# Reshaping a minibinder for an anti-sigma factor antagonist

The target is an anti-sigma factor antagonist from the bacterium Saccharothrix. Its binding site is a largely nonpolar helical surface, bordered by loops and a few charged side chains. The binder has 84 residues and faces this site with its strands.

Target sequence: MTPTSGSRGPRAGFSCECRTGEGTTVITVSGEVDIVAADRIQDYLVRDGLGPDGIRLDLGGVTFMGVAGLAVLLHAADLCRDHGMDLTLVASPEVTRVVKLIDATSGLVDHLIPVGADPR

Starting binder: MKKYANVDMMGRNRKTGKIDPLFEKVEVKDYSDKEIEKVFDEGKEAFKEFYRKKHGTINLKTIIIQIRTPERVALKLIEMDNEN

Predicted complex (target, then binder):
Amino acid sequence: MTPTSGSRGPRAGFSCECRTGEGTTVITVSGEVDIVAADRIQDYLVRDGLGPDGIRLDLGGVTFMGVAGLAVLLHAADLCRDHGMDLTLVASPEVTRVVKLIDATSGLVDHLIPVGADPR
Amino acid sequence: MKKYANVDMMGRNRKTGKIDPLFEKVEVKDYSDKEIEKVFDEGKEAFKEFYRKKHGTINLKTIIIQIRTPERVALKLIEMDNEN
């Protein structure tokens, strides 16, 4: 590993964690969601062990969401609908703005819980 | 003076949900709504050709296209037919 082993992983400022407990899978994301970050989130969505009650995507720390991130959110919504699972999106101001831009065709706003300005 | 738009495109496979990206930088006349709509239309066709070349079929549920210019960001979600 190059000298970046002491940093926040391969992308500056991005982090993604997944925990399943009490029937709900919580995926917590912070930083910028580009194509590489979106693939990491996607990997959690497609693996075995998702909680049967639903998915909570905590995007309150997301400072930028590109189209790859939006595509993953659409996949999460489809997955939850197809399996009778609940979807909750805790959204930073940036995520809220971009989700609303495609609201007419996506339906993602129905799952949104906007968070106020994140102190960081 | 030449003007450019960045075009970020993502297609989602209808059966697997797998995401394929295509990123382009295109020359534009201006940043008007008319020009941006033209970029969306051309981007959709470019992505379909890219996807067909890569996978041999157009098995897409959606295409998301984001156009970024110095002045604005525009975004469009395109739903594909099931039987294409």

All structures and outcomes here are computed predictions, not measurements, and real binding may differ. Each round makes a swap in the reference, the best design so far. Swaps always name binder residues.

## 1. L75R

Binder L75, on the fourth strand, rests against target L70, L101 and I102. Does L75R make the binder less effective?

Result: Yes, it is predicted to be less effective. No reliable bound arrangement emerges, probably because a charged arginine is costly to bury among nonpolar side chains. L75 stays.

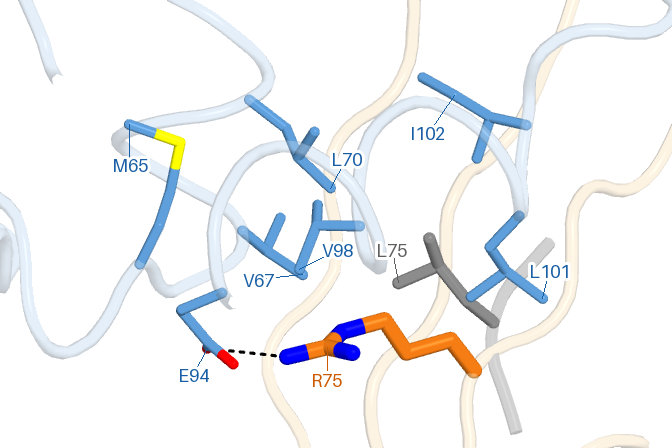
L75R, with the old side chain in gray, the new one in orange, and target residues including L70, L101 and I102 in blue. Only one of the repeated predictions is pictured each time, with dashes for its possible hydrogen bonds; only those that persist from model to model count as bonds in the text.

## 2. E79Y

Further along that strand, binder E79 grazes target T105. Which way does affinity move with E79Y?

Result: Predicted affinity stays about where it was. Tyrosine leans on T105 and hydrogen bonds to its backbone, but these contacts bring no clear gain, and the swap is dropped.

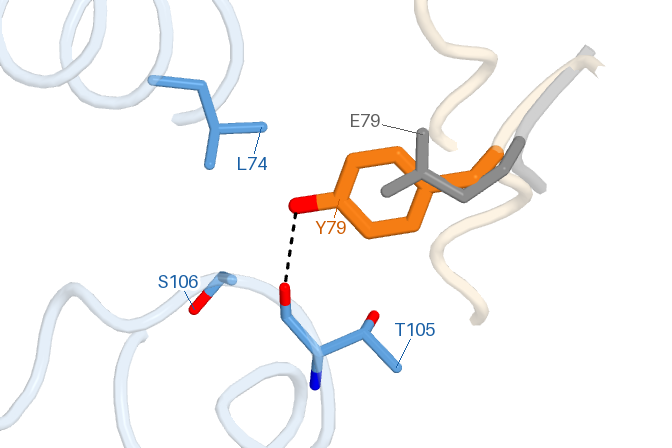
E79Y beside target L74, T105 and S106.

## 3. K48L

Binder K48 sits in the helix, with no lasting target contact. Should we expect K48L to boost binding?

Result: No, expect little change. Leucine does not engage the target either, which likely explains the tie. The reference stands.

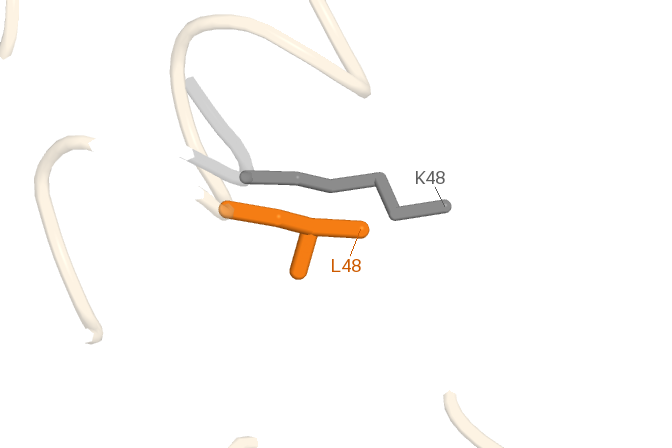
K48L, with no target residue near enough to show.

## 4. T62W

Binder T62, on the third strand, has no consistent partner on the target. After T62W, how well does the design bind?

Result: Far better than before, by prediction. Tryptophan lies against target L74 and T105 and hydrogen bonds to T105. The binder shifts, bringing its M10 to target L70, its I19 to L74 and its I64 to I102. Meanwhile, M10 leaves target I35 and A68, and binder R12 leaves target H75. The large ring plausibly fills a gap that threonine cannot span. T62W joins the reference.

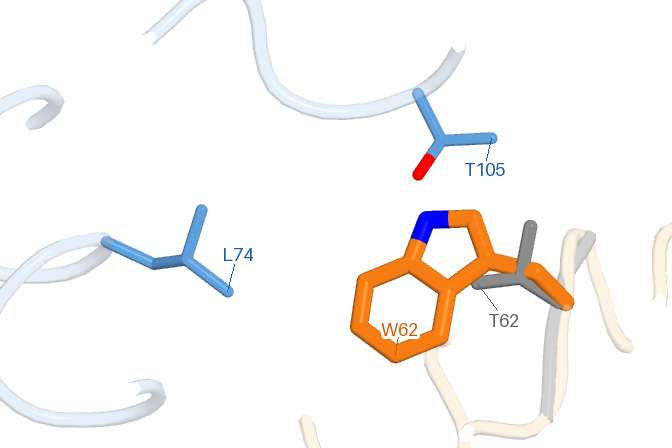
T62W near target L74 and T105, with the old binder overlaid on the new pose.

## 5. W62N

Binder W62 now covers target L74 and T105. Does W62N leave binding intact?

Result: No, predicted binding is badly impaired. Asparagine only brushes target D78, and the binder shifts again. Its G17 gains a backbone hydrogen bond to target Q42, but its M10, I19 and F23 lose target L70, L74 and I35, respectively. A small polar group seems unable to replace the ring's broad surface, so W62 stays.

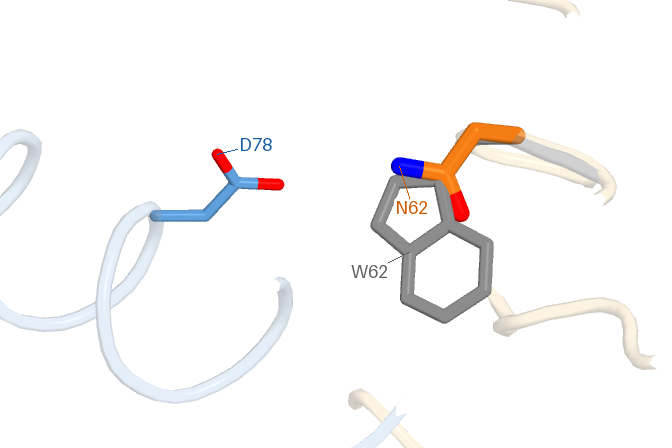
W62N near target D78, with the old binder overlaid on the new pose.

## 6. K61N

Next door, binder K61 makes only glancing contact with target T105. Does K61N weaken the binder?

Result: Yes, it is predicted to be far weaker, and it can no longer be placed on the target with confidence. Lysine's light contact does not explain so large a loss. K61 is kept.

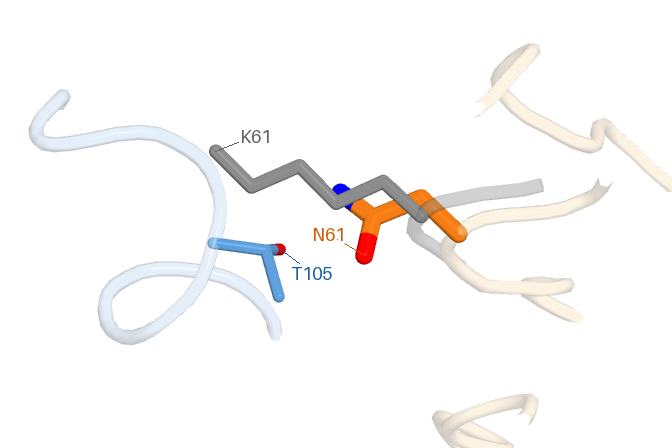
K61N beside target T105.

## 7. P21L

Binder P21, on the second strand, meets target I35 in the starting design but has no stable contact in the reference. Where does P21L take affinity?

Result: Upward, in the prediction. Leucine lightly touches target V67 and A71. It may add a little nonpolar contact, or removing proline may suit the strand's backbone; this swap cannot separate the two. The reference now carries T62W+P21L.

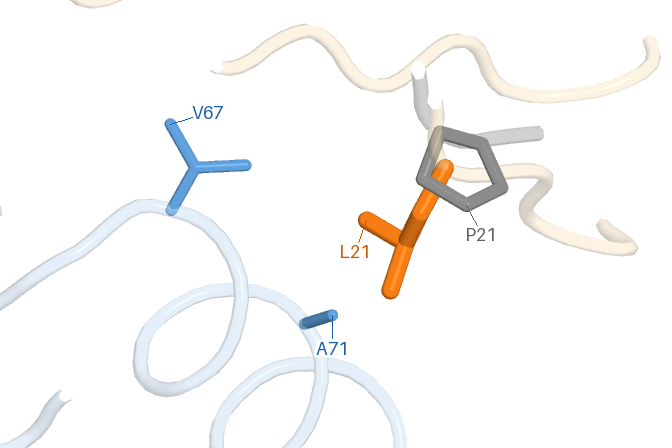
P21L beside target V67 and A71.

## 8. I64L

Binder I64, on the third strand, sits against target I102. Is I64L likely to boost binding?

Result: No, expect a decline. Leucine still meets I102, while binder M10 gains target L74 and binder I19 loses target A71. Isoleucine branches close to the backbone, which generally suits strands and may give a better fit here. I64 stays.

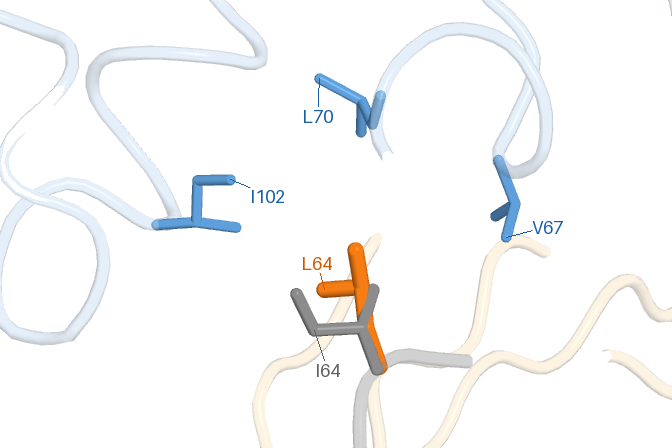
I64L among target V67, L70 and I102.

## 9. I19V

On the second strand, binder I19 nestles against target A71 and L74. How well does the design bind after I19V?

Result: The model suggests less well than before. Valine is a carbon shorter and only skims both residues, so reach appears to matter. Binder M10 picks up L74, apparently without making up the loss. I19 is retained.

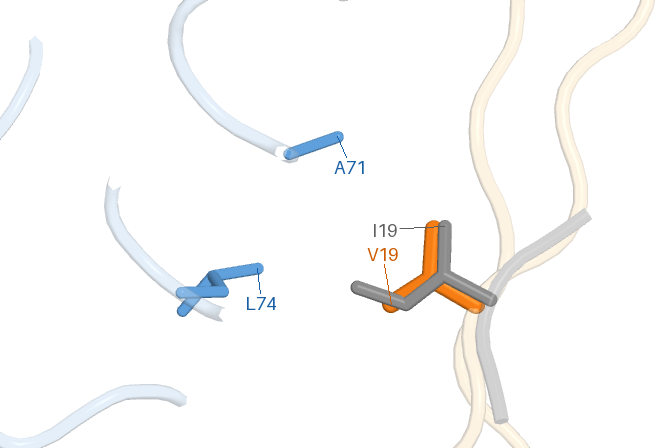
I19V beside target A71 and L74.

## 10. W62I

Binder W62 still spans target L74 and T105. Does binding come through W62I intact?

Result: No, modelled binding falls sharply. Isoleucine keeps T105 but loses L74, and binder M10 parts from target L70. Alongside the threonine and asparagine versions, this suggests that the position needs size as well as nonpolar character. W62 remains.

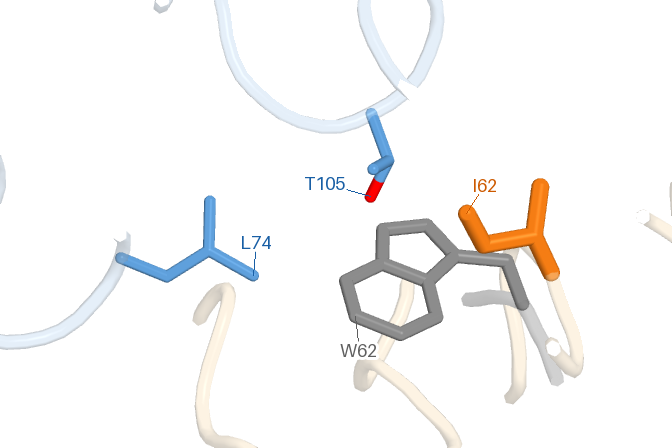
W62I beside target L74 and T105.

## 11. D20S

Binder D20, on the second strand, makes no persistent target contact. Does D20S render the binder less effective?

Result: No, it is predicted to be about equally effective. Serine also finds no partner. Binder I19 loosens from target A71 and L74, and the contacts do not explain why that carries no clear cost. The reference is unchanged.

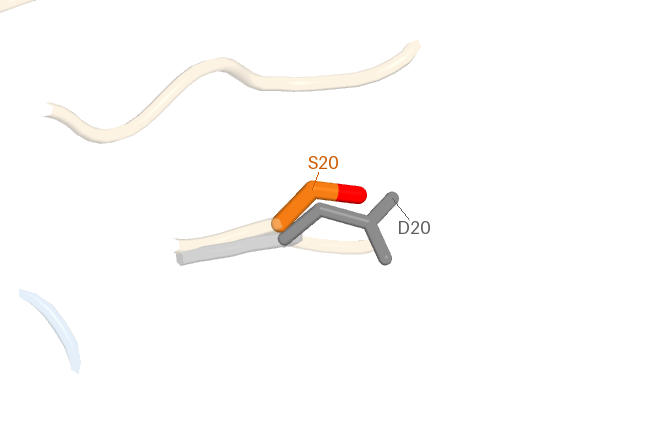
D20S, with no target residue close enough to appear.

## 12. L75I

In the current reference, binder L75 presses on target L101. In which direction does L75I move affinity?

Result: Downward, according to the model. Isoleucine keeps the L101 contact, so the cause may be a subtler matter of shape. Round 8 makes the opposite exchange at another position and also loses, suggesting that the preferred isomer depends on its surroundings. L75 stays.

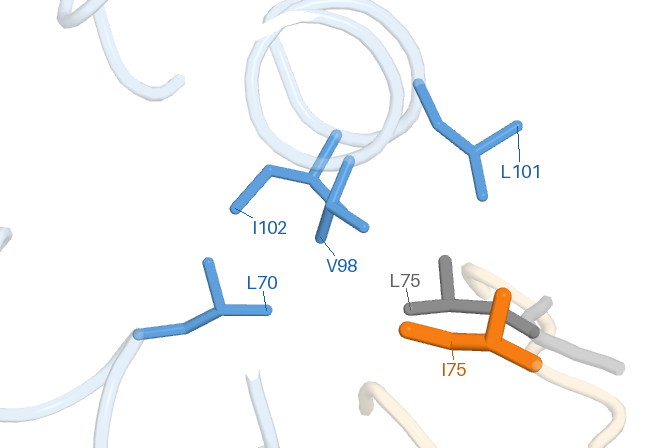
L75I among target L70, V98, L101 and I102.

## 13. Q66M

Binder Q66, on the third strand, lies along target F64, G66 and V67 and hydrogen bonds to the backbone of target M65 and V67. Should Q66M strengthen binding?

Result: No, expect about the same strength. Methionine keeps the packing without the hydrogen bonds, a loss perhaps offset by the easier burial of a nonpolar side chain. Q66 is kept.

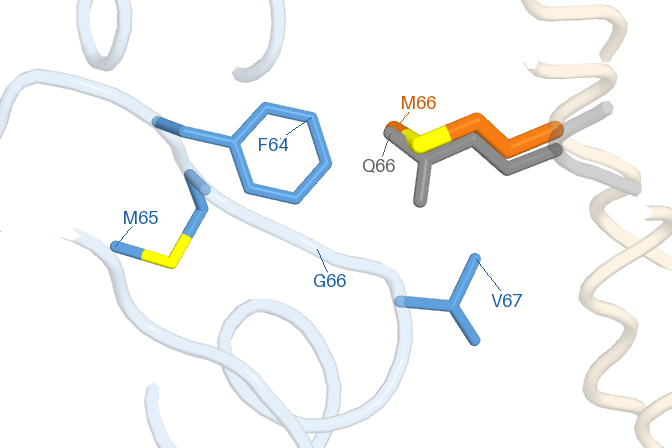
Q66M alongside target F64, M65, G66 and V67.

## 14. M10G

From the first strand, binder M10 reaches target V67, L70 and A71. How does binding fare after M10G?

Result: It is predicted to be far worse. Glycine retains just a trace of contact with V67. Binder L21 gains target A68, and binder I64 trades target I102 for V67. Removing the side chain probably leaves a hollow in the interface and may loosen the strand. M10 stays.

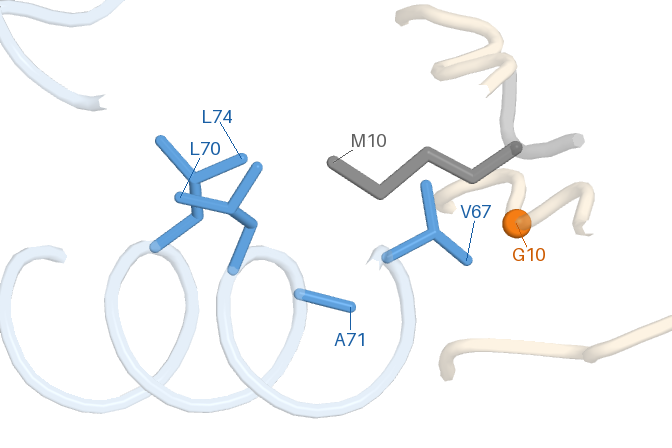
M10G facing target V67, L70, A71 and L74.

## 15. R12Y

Binder R12, also on the first strand, forms a salt bridge with target D78, close to the similarly positive target R81. Does R12Y preserve binding?

Result: No, it impairs predicted binding. Tyrosine hydrogen bonds to the backbone of target T105, which gains contact with binder K61 but loses binder L77 and E79. The salt bridge may be worth more than the new bond and any relief from repulsion. R12 remains.

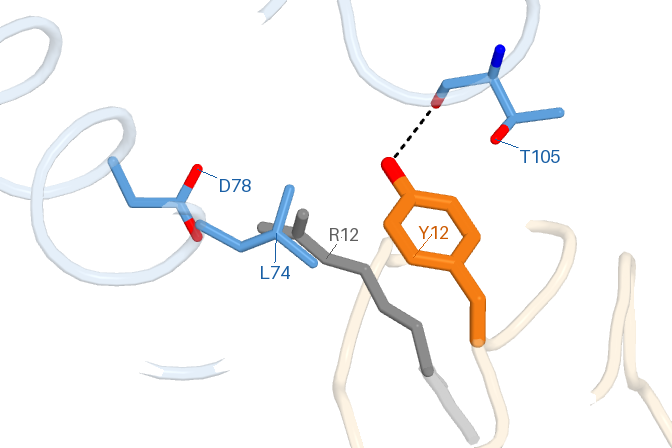
R12Y near target L74, D78 and T105.

## 16. R68W

Binder R68, on the third strand, rests on target F64. Is the binder less effective with R68W?

Result: Yes, less effective in the model. Tryptophan gives up F64 and merely grazes target R8. Arginine's flexible chain may settle against the phenyl ring in a way that a rigid indole cannot. The swap is set aside.

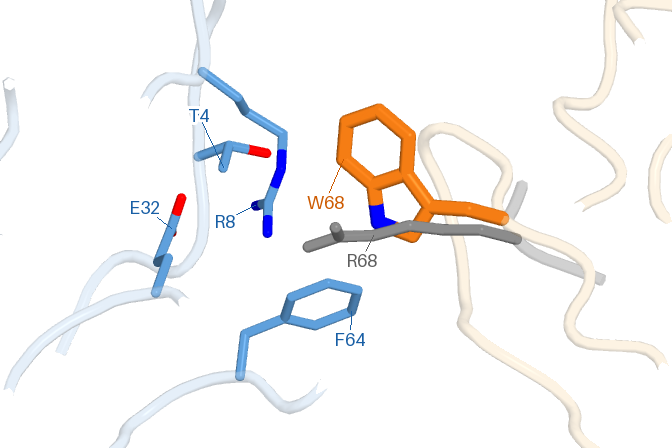
R68W with target T4, R8, E32 and F64.

## 17. I19S

Binder I19 still contacts target A71 and L74. Which way does affinity go with I19S?

Result: Predicted affinity drops steeply. Serine holds neither residue. Valine costs something here and the smaller, polar serine much more, consistent with a need for nonpolar reach. I19 stays.

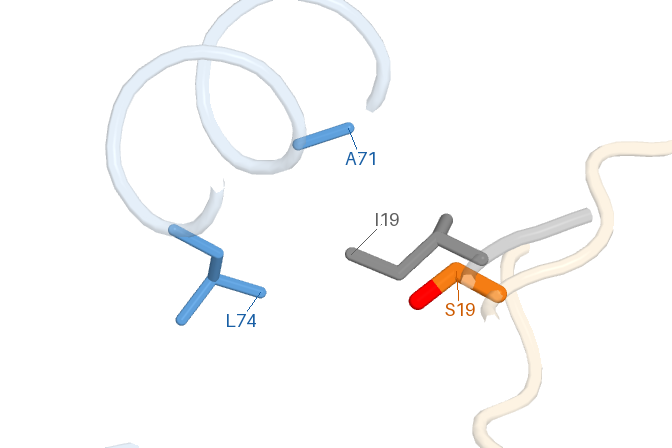
I19S beside target A71 and L74.

## 18. F23E

Binder F23, on the second strand, leans against target I35. Can we expect a boost from F23E?

Result: No, expect weaker binding. Glutamate scarcely meets I35, and its charge is probably a poor match for that nonpolar side chain. F23 is kept.

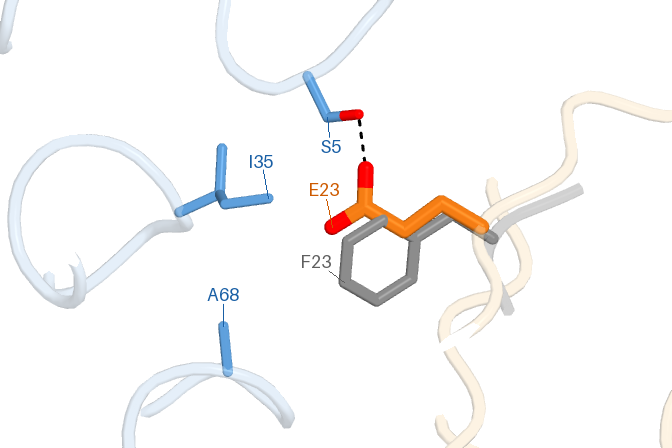
F23E near target S5, I35 and A68.

## The final design

The best design overall is T62W+P21L, from round 7. It is predicted to bind far better than the start, and its interface is modelled with confidence.

Final binder: MKKYANVDMMGRNRKTGKIDLLFEKVEVKDYSDKEIEKVFDEGKEAFKEFYRKKHGTINLKWIIIQIRTPERVALKLIEMDNEN

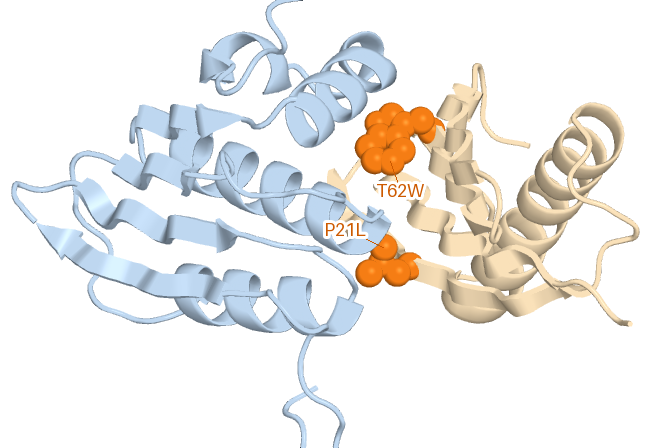
The final complex, with the target in pale blue, the binder in pale orange, and the side chains from T62W+P21L as orange spheres.

## What this target wants

The predictions favor strands whose nonpolar side chains are long enough to reach the target's helices. The clearest cases are a large aromatic at binder position 62 over target L74 and T105, methionine at 10 against target V67, L70 and A71, and isoleucine at 19 against target A71 and L74. Around these, they prefer binder L21 to proline, with binder F23, I64 and L75 meeting target I35, I102 and L101, respectively.

Among the binder's charged residues, they favor R12 paired with target D78, R68 against target F64, and K61, whose role is unexplained. Binder positions 20, 48, 66 and 79 each tolerate the one swap tried.

The predictions argue against shrinking the main nonpolar side chains, placing charge against nonpolar patches, or treating leucine and isoleucine as interchangeable. An extra ring or hydrogen bond is not enough by itself: added bulk appears to help where it fits the surface opposite.